User: The target is the bacterial quinol monooxygenase YgiN: MFHIMVLLKVKNPRDIDTVATLLAQVSAVTLEEESCCKKLDVYHSQVDPNLFVLVEQWDKKEDWEAHRNERAFKEIYQPQVLPLVEREPHISELISTPRSL

The starting antibody Fv is: VH: EVQLQESGPSLVKPSQTLSLTCSVTGDSVTDDIWSWIRKFPGNKLEYMGYIFITGFTIYHPSLKSRISITRDTSKNQYYLQLNSVTTEDTATYYCARGFLYYWGQGTSVTVSS VL: DIVLTQSPATLSVTPGDSVSLSCRASQSVRKLLHWYQQKSHESPRLLIKYATRSVSGIPSRFSGSGSGTDFTLSINSVETEDFGMYFCQQSLRIPLTFGGGTKLEIK

In silico complex, binder last:
Amino acid sequence: MFHIMVLLKVKNPRDIDTVATLLAQVSAVTLEEESCCKKLDVYHSQVDPNLFVLVEQWDKKEDWEAHRNERAFKEIYQPQVLPLVEREPHISELISTPRSL
Amino acid sequence: EVQLQESGPSLVKPSQTLSLTCSVTGDSVTDDIWSWIRKFPGNKLEYMGYIFITGFTIYHPSLKSRISITRDTSKNQYYLQLNSVTTEDTATYYCARGFLYYWGQGTSVTVSS
Amino acid sequence: DIVLTQSPATLSVTPGDSVSLSCRASQSVRKLLHWYQQKSHESPRLLIKYATRSVSGIPSRFSGSGSGTDFTLSINSVETEDFGMYFCQQSLRIPLTFGGGTKLEIK
């Protein structure tokens, strides 16, 4: 399991709602079309309105790398989201989680 | 304050091209997504498409063969071109900033012989 | 295409009544459901974004709830300026789509 958290800081506050919409579209298309993506949750900070956090889980790092060849990346994320944000990726390891019962 | 104003013909004949202009003040057409929407008789709304800051465009799939959205940064305007119109294209046409957060006043277009 | 079904088509009320307008999506739109008001001879106005979020300059009597497929716009104590058309709109899937609208009218 490959885990990554991506911090996306919106460059201009007027683009916050546009970025929110586009990120939700990226999440939906990725989960529908890329079976190796197990989670792509989009959080919007209630403390810093310019901050979005992507919480991602993929089967393998190679599947995450291959994502850039997919429709969600090529048609939404790269051409529309990335011009509006500064990106800070955090490749991560899961060190604790409660059991879901 | 952002202001959007649609302009163009109120009457177009079938098979002609509908051309509309959105004039933007208080903002730059290169700084946001700029959309076209139409409202048919009977209050049905249809999202037609948008142009992004890079010139990237997204169109409604049913219109893709006959729609074009373009812009002129020197005039701070963006445009709708709809080819081969029929009476079914009769509607009030709106321009809008972003994913529909600010709408223009609308312009009524009738397609009739 | 995601179909948004609004009910009722017409809602007749007396000023001061509290009302709820329904929007049902044919498939999940998560929280990407927005509400607009269009009064006679006016442009549509955004009331609620992302199902539940308030919009600056909109009276607090407007509130939204729901996620997924079932959404509600609530108007607490309707005022005379609230009569008009109300539309829901989803922004999750291209093409972006609108509901058929609910007309709020005086009883």
């Amino acid at each position: 399991m490959f885990h990554i958290m991506v911090l996306l800081k919106v460059k201009n506050p007027r683009d916050i709602d546009t970025v929110a919409t586009l990120l939700a579209q990226v999440s939906a298309v990725t989960l529908e079309e890329e079976s190796c993506c197990k989670k792509l949750d989009v959080y919007h900070s209630q403390v810093d309105p310019n901050l979005f956090v992507l919480v991602e889980q993929w089967d393998k790092k190679e599947d995450w790398e291959a994502h850039r060849n997919e429709r969600a990346f090529k048609e939404i994320y790269q051409p529309q989201v990335l011009p509006l944000v500064e990106r800070e990726p955090h490749i991560s390891e899961l060190i604790s989680t409660p059991r879901s019962l | 304050e952002v202001q959007l104003q649609e302009s163009g013909p109120s009457l177009v004949k079938p098979s002609q091209t509908l051309s509309l202009t959105c004039s933007v003040t208080g903002d730059s057409v290169t700084d946001d997504i700029w959309s076209w929407i139409r409202k048919f008789p009977g209050n049905k709304l249809e999202y037609m498409g948008y142009i992004f800051i890079t010139g990237f465009t997204i169109y409604h799939p049913s219109l893709k063969s006959r729609i074009s959205i373009t812009r002129d940064t020197s005039k701070n305007q963006y445009y709708l071109q709809l080819n081969s119109v029929t009476t079914e294209d009769t509607a009030t046409y709106y321009c809008a900033r972003g994913f529909l957060y600010y709408w223009g006043q609308g312009t009524s277009v009738t397609v009739s012989s | 295409d995601i179909v948004l079904t609004q009910s009722p088509a017409t809602l007749s009320v007396t000023p001061g009544d509290s009302v709820s307008l329904s929007c049902r999506a044919s498939q999940s739109v998560r929280k990407l459901l927005h509400w607009y008001q269009q009064k006679s001879h006016e442009s549509p106005r955004l009331l609620i974004k992302y199902a539940t979020r308030s919009v600056s300059g909109i009276p607090s009597r407007f509130s939204g709830s729901g996620s997924g497929t079932d959404f509600t716009l609530s108007i607490n104590s309707v005022e005379t300026e609230d009569f008009g058309m109300y539309f829901c709109q989803q922004s999750l899937r291209i093409p972006l789509t609108f509901g058929g609208g609910t007309k709020l009218e005086i009883k």

Reply: Nothing here is measured; every structure and every effect on binding is a model's prediction.

User: Number each chain sequentially, with H: and L: marking the antibody's heavy and light chains and target residues unprefixed. L:Y50 packs against A20 and hydrogen-bonds to T21 and the D17 backbone. Does L:Y50T undermine what the starting design does well?

Reply: No, it is predicted to keep pace. Threonine makes no lasting contact, suggesting that the tyrosine's contacts are dispensable. The start remains the incumbent, the design each variant builds on until one improves on it.

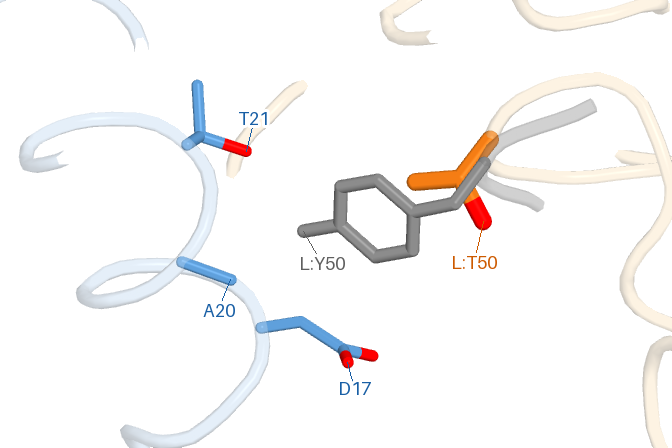
L:Y50T beside D17, A20 and T21, with the old side chain gray, the new one orange and target residues blue. These views use one predicted model apiece and draw its polar contacts as dashes; some don't hold up in repeat predictions, and the text doesn't count them.

User: L:R30, in CDR-L1, hydrogen-bonds to S27 and rests against A28. Is L:R30A expected to enhance or reduce affinity?

Reply: It is expected to do neither. Alanine gives up both contacts, so they probably contribute little.

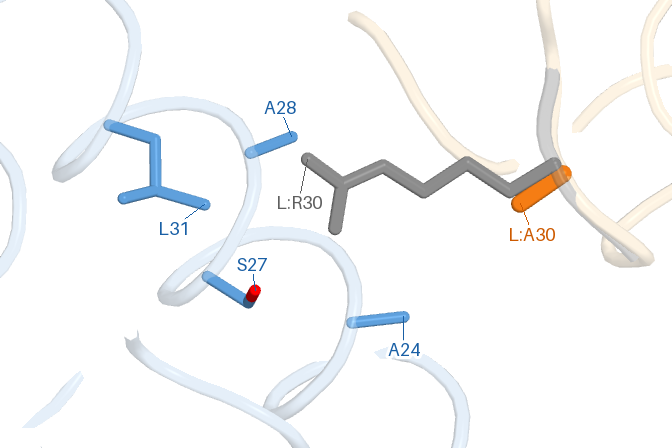
L:R30A near S27 and A28.

User: H:D31 hydrogen-bonds through its backbone to R14, H:Y50 hydrogen-bonds to Q80, H:T54 grazes P79, and H:F99 lies against T18, T21 and L22. Does binding survive H:D31P, H:Y50A, H:T54S and H:F99Y intact?

Reply: No, predicted binding weakens sharply. H:P31 and H:A50 lose contact, and the H:D27 salt bridge to R14 disappears. H:S54 packs against P79, while H:Y99 trades T18 for a hydrogen bond to Q25. Losing hold of R14 or adding a hydroxyl at H:99 may be costly, but neither is isolated.

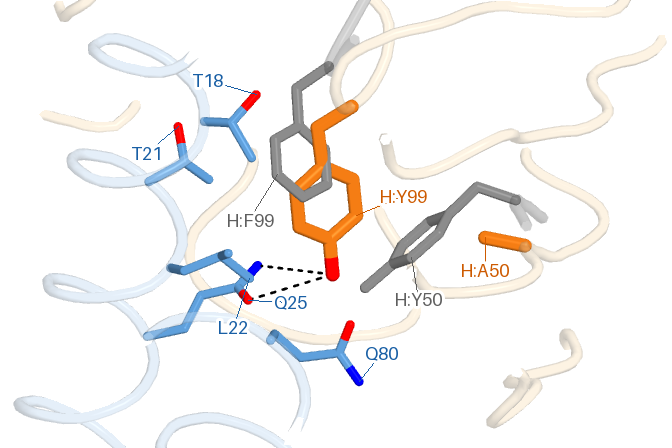
H:F99Y and H:Y50A with T18, T21, L22, Q25 and Q80.

User: Identify the impact on binding strength of L:R30L, which replaces the arginine contacting S27 and A28.

Reply: Computed binding strength is unaffected. Leucine holds neither residue, again suggesting that these contacts are optional.

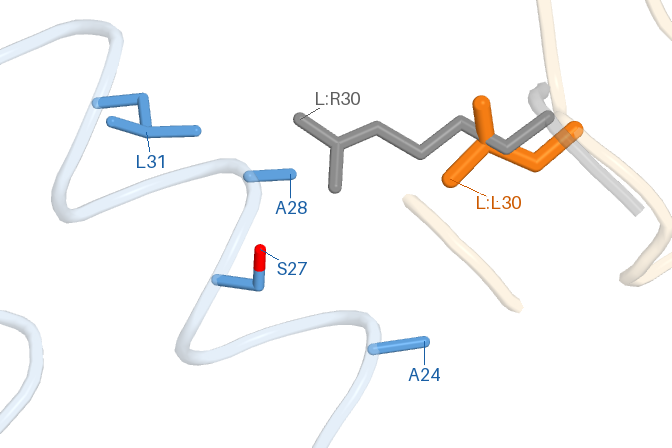
L:R30L near S27 and A28.

User: H:D27 forms a salt bridge with R14, H:D32 sits near the like-charged D15, H:F56 packs against Q80, and L:L96 brushes Q25. Do H:D27S, H:D32N, H:F56Y and L:L96N strengthen binding?

Reply: No, modelled binding gets weaker. H:Y56 adds P79 packing and a hydrogen bond to the E75 backbone, but H:N32 only grazes T18, and H:S27 and L:N96 lose contact. The lost salt bridge is a possible cost, though any of the four replacements could contribute.

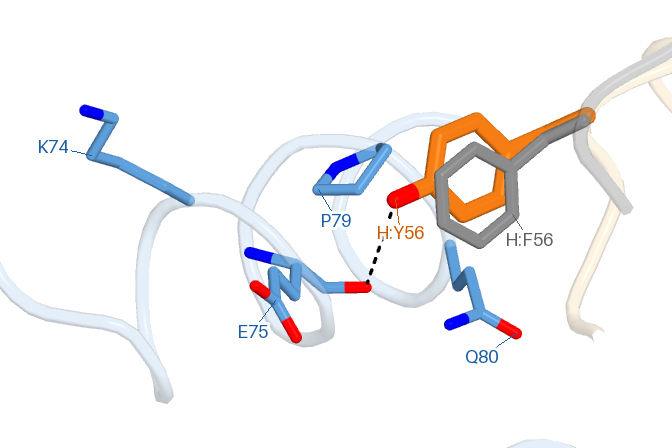
H:F56Y with E75, P79 and Q80.

User: H:D31 bonds to R14, H:F99 covers T18, T21 and L22, and framework residue L:K49 forms a salt bridge with D17. Up, down, or flat: binding after H:D31L, H:F99Y and L:K49D?

Reply: Far down, by prediction. The variant cannot be placed reliably on the target, so its contacts are unknown. An aspartate facing D17 would plausibly repel it, and H:F99Y again accompanies a large loss.

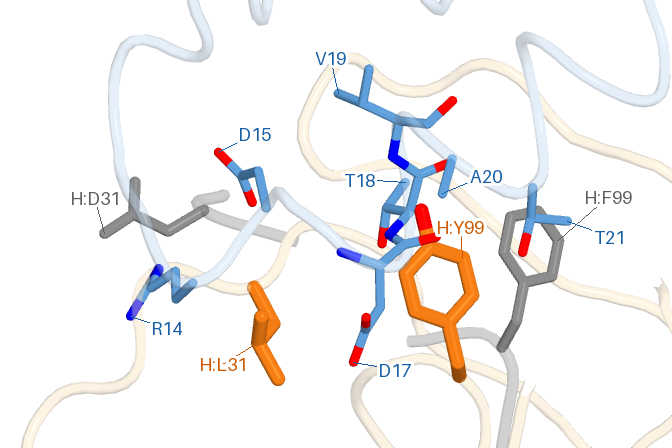
H:F99Y and H:D31L laid onto the incumbent's pose, near R14, T18 and T21.

User: H:D27 pairs with R14, L:R30 contacts S27 and A28, and the L:S91 backbone hydrogen-bonds to Q25. Do H:D27Q, L:R30S and L:S91R undermine the incumbent?

Reply: No, the variant keeps pace in the predictions. H:Q27 only skims R14 and L:S30 loses contact, while L:R91 keeps the backbone bond and adds packing against T21. Either the H:D27 salt bridge is dispensable or the new packing offsets its loss.

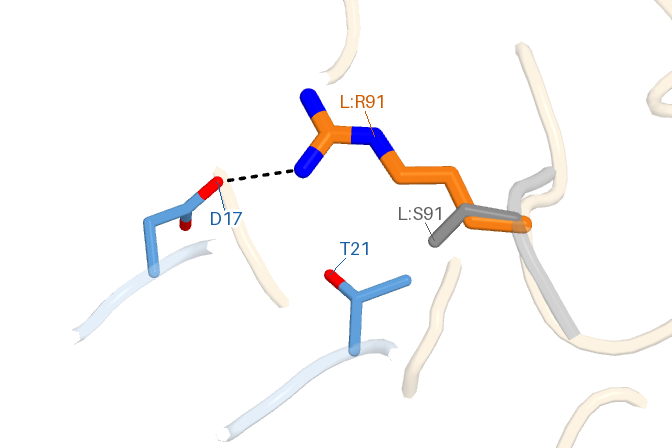
L:S91R with D17 and T21.

User: H:Y50 hydrogen-bonds to Q80, H:R97 lies near the like-charged R14, and L:L32 packs against T21 and A24. Should H:Y50H, H:R97L and L:L32I enhance or reduce affinity?

Reply: Neither is expected. Histidine just reaches Q80, H:L97 makes no stable contact, and isoleucine keeps only A24. Relief of charge repulsion may balance the lost contacts.

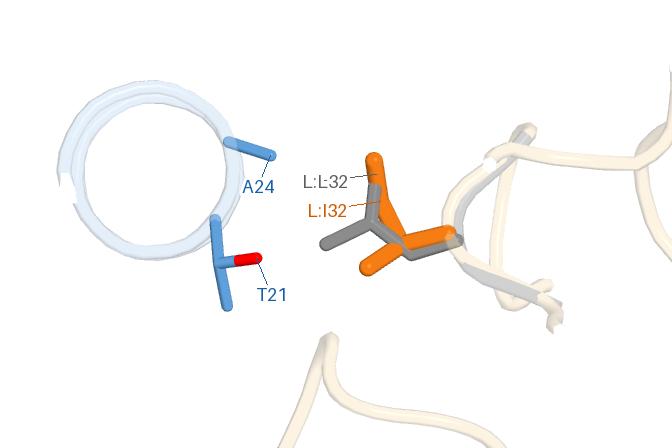
L:L32I with T21 and A24.

User: H:I33 rests on T18, H:F56 rests on Q80, and H:L100 has no lasting target contact. Does binding survive H:I33L, H:F56Y and H:L100F intact?

Reply: Yes, and it is predicted to improve, making this the incumbent. H:L33 only brushes T18, but H:Y56 covers both P79 and Q80, and H:F100 reaches D17. H:F52 also gains L22, and H:T54 gains P83. Broader aromatic packing is a plausible reason, although H:F56Y also appears in a weaker variant and cannot take the credit alone.

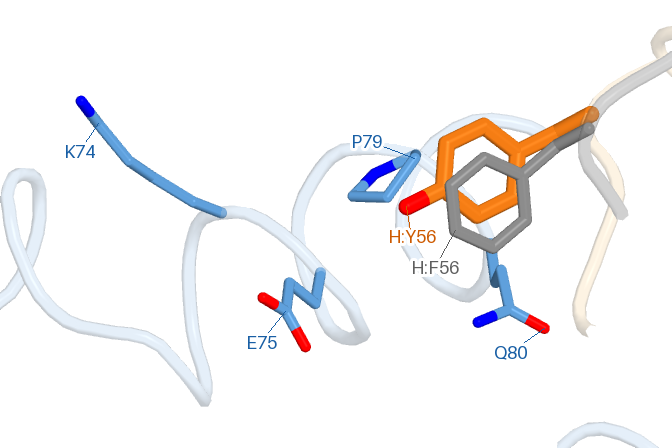
H:F56Y with E75, P79 and Q80.

User: H:Y101 packs against and hydrogen-bonds to D17, L:K49 pairs with that same aspartate, and L:L32 touches T21 and A24. Identify the impact of H:Y101N, L:L32Y and L:K49H.

Reply: Predicted binding strength decreases greatly. H:N101 and L:H49 both release D17, L:Y32 keeps only A24, and L:R30 loses its contacts. Histidine, being mostly uncharged, is probably a poor substitute for lysine, and tyrosine may be too bulky at L:32.

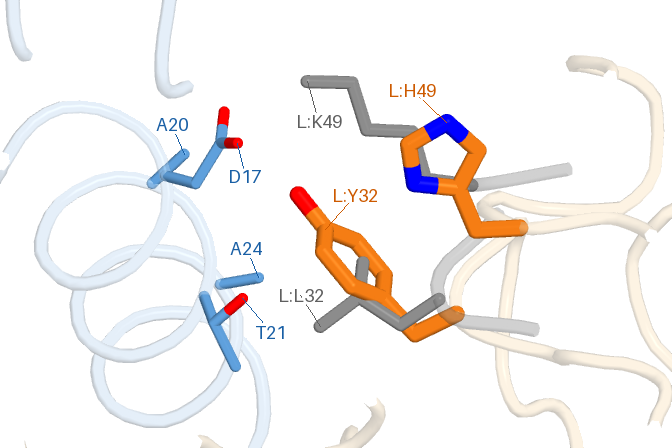
L:L32Y and L:K49H with D17, T21 and A24.

User: L:S91, in CDR-L3, hydrogen-bonds through its backbone to Q25. Does L:S91A strengthen binding?

Reply: No, modelled binding stays about the same. Alanine makes the same backbone bond, so the serine hydroxyl appears unnecessary.

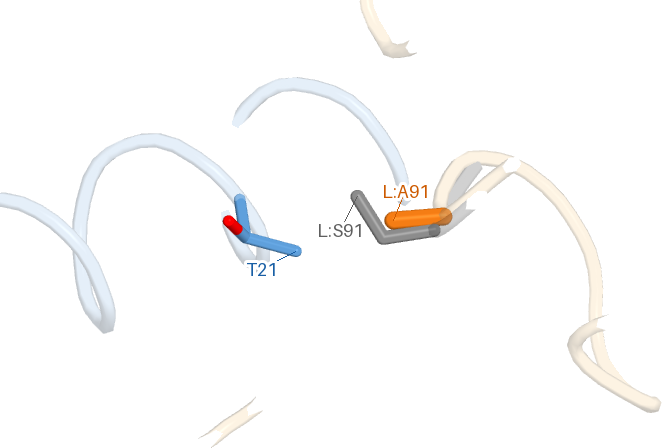
L:S91A beside T21.

User: H:D27 pairs with R14, H:F99 covers T18, T21 and L22, L:S91 bonds to Q25, and L:R93 forms a salt bridge with E32. Up, down, or flat after H:D27T, H:F99G, L:S91N and L:R93Y?

Reply: Predicted binding is steeply down. Glycine loses all of the phenylalanine's packing, and R14 loses its salt bridges to H:27 and H:D32. L:Y93 lies against A28 and E32 without pairing charges, while L:N91 keeps the backbone bond and touches T21. Removing the ring from the target helix probably hurts, as may the lost salt bridges.

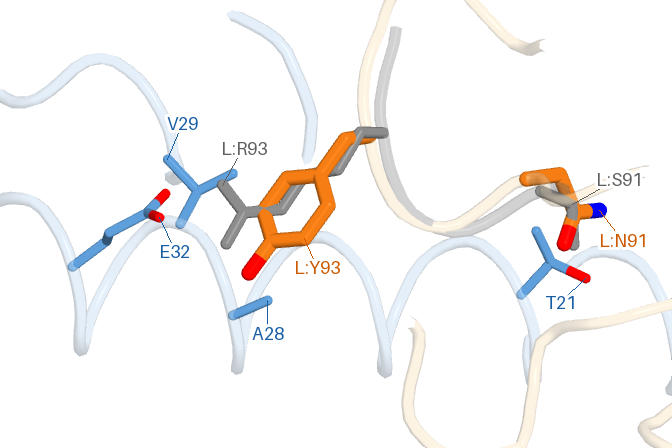
L:R93Y and L:S91N with T21, A28 and E32.

User: L:L32 sits against T21 and A24. Does L:L32R alone undermine what the incumbent does well?

Reply: Yes, it is predicted to undermine it severely. Arginine packs against A20 and A24 and hydrogen-bonds to T21, but H:F52 loses L22 and L:R30 loses S27 and A28. Despite other contacts gained nearby, a long, charged side chain probably fits poorly against these small helix residues.

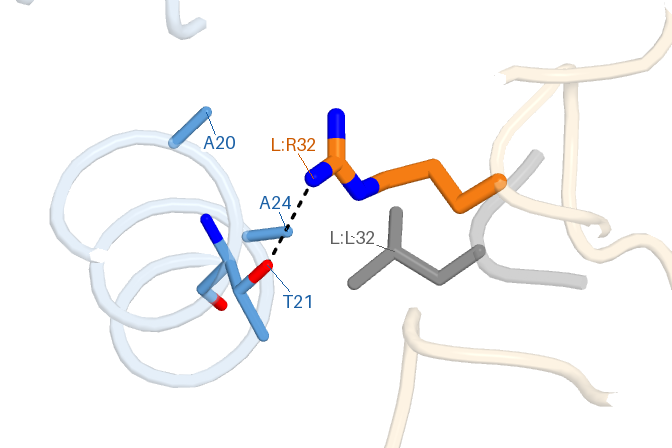
L:L32R with A20, T21 and A24.

User: H:T54 touches P83, H:F100 lies against D17, and L:R30 contacts S27 and A28. Are H:T54Y, H:F100K and L:R30F expected to enhance or reduce affinity?

Reply: They are expected to reduce it. H:Y54 keeps P83, but H:K100 only grazes D17 and T21, L:F30 hardly reaches A28, and H:F52 loses L22. Lysine forms no salt bridge to make up for the missing ring, a plausible but unisolated cause.

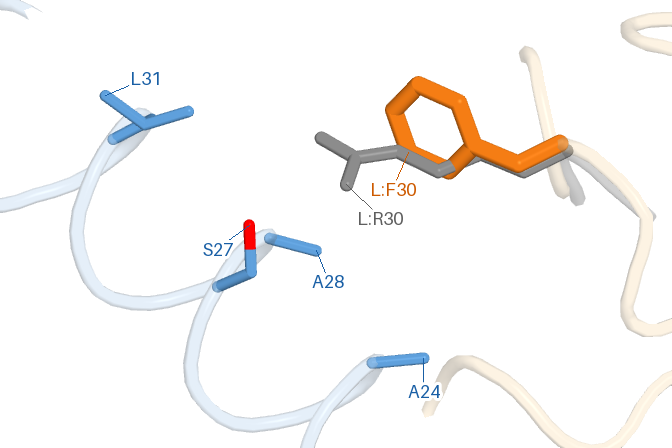
L:R30F near S27 and A28.

User: H:I53, in CDR-H2, packs against L84. Does binding survive H:I53V intact?

Reply: Yes, it is predicted to stay intact. The shorter valine only brushes L84, suggesting that the extra carbon matters little.

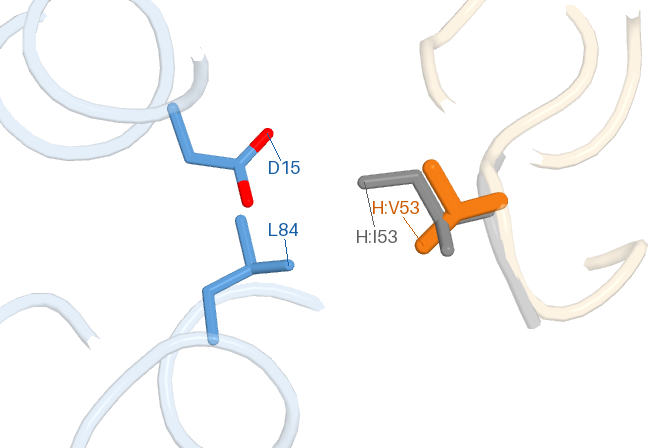
H:I53V with D15 and L84.

User: H:F52, also in CDR-H2, packs against L22, Q80 and L84. Identify the impact of H:F52N on binding strength.

Reply: Computed binding strength increases, and this variant becomes the incumbent. Asparagine gives up that packing and hydrogen-bonds to the P79 backbone. Elsewhere, L:Y50 gains packing against D17 and H:D31 loses its backbone bond to R14. A small amide may suit the backbone of this target loop better than a ring that cannot donate a hydrogen bond.

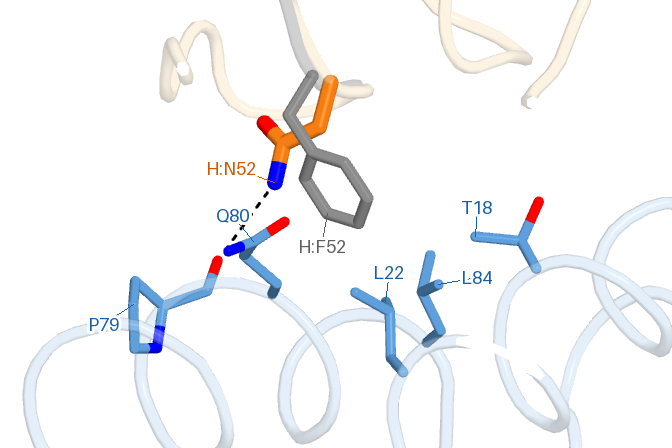
H:F52N with L22, P79, Q80 and L84.

User: H:I53 touches L84, H:Y101 packs against and bonds to D17, L:S91 bonds to Q25, and L:I94 grazes Q25. Do H:I53V, H:Y101E, L:S91A and L:I94W strengthen binding?

Reply: Yes, predicted binding strengthens, and all four are carried forward. H:V53 and L:A91 keep the old contacts, L:W94 makes no lasting one, and H:E101 puts a like charge near D17. These contacts do not explain the gain, though a new salt bridge between H:D31 and R14 may contribute.

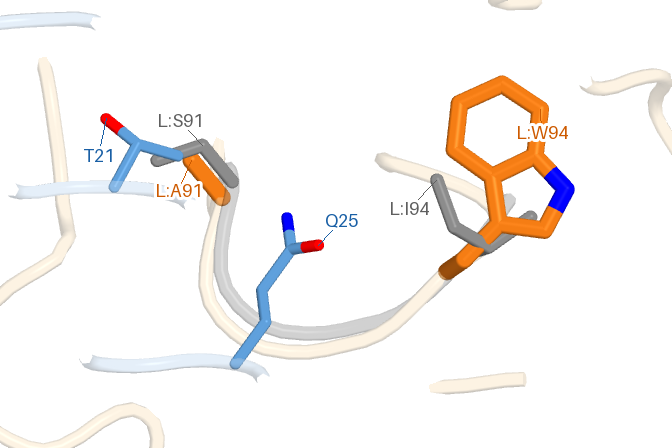
L:S91A and L:I94W with T21 and Q25.

User: Which design is best overall?

Reply: The incumbent, which is predicted to bind far better than the start. It carries H:I33L, H:F52N, H:I53V, H:F56Y, H:L100F, H:Y101E, L:S91A and L:I94W: VH: EVQLQESGPSLVKPSQTLSLTCSVTGDSVTDDLWSWIRKFPGNKLEYMGYINVTGYTIYHPSLKSRISITRDTSKNQYYLQLNSVTTEDTATYYCARGFFEYWGQGTSVTVSS VL: DIVLTQSPATLSVTPGDSVSLSCRASQSVRKLLHWYQQKSHESPRLLIKYATRSVSGIPSRFSGSGSGTDFTLSINSVETEDFGMYFCQQALRWPLTFGGGTKLEIK

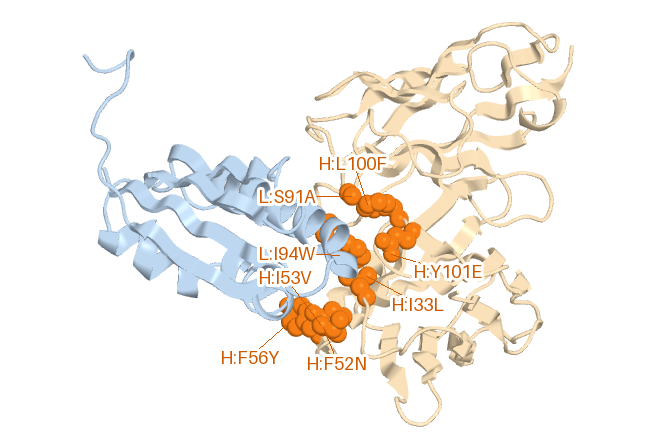
The final complex, with the target pale blue, the binder pale orange and side chains that differ from the start as orange spheres.

User: What does this target want from a binder?

Reply: Along the helix running from D17 to A24, the predictions favor phenylalanines at H:99 and H:100, a moderate aliphatic side chain at L:32, and lysine at L:49 to pair with D17. At the P79 and Q80 loop, they favor asparagine at H:52, with tyrosine at H:56 alongside. Aspartates at H:27, H:31 and H:32 pair with R14 in the best design, as L:R93 does with E32. Of these preferences, only those at H:52 and L:32 are backed by single replacements; the rest are inferred from combinations.

L:30, L:50, L:91 and H:53 each tolerate some change. The predictions argue against arginine at L:32 and, less directly, against tyrosine there, replacing H:F99 or H:F100, or removing the positive charge at L:49.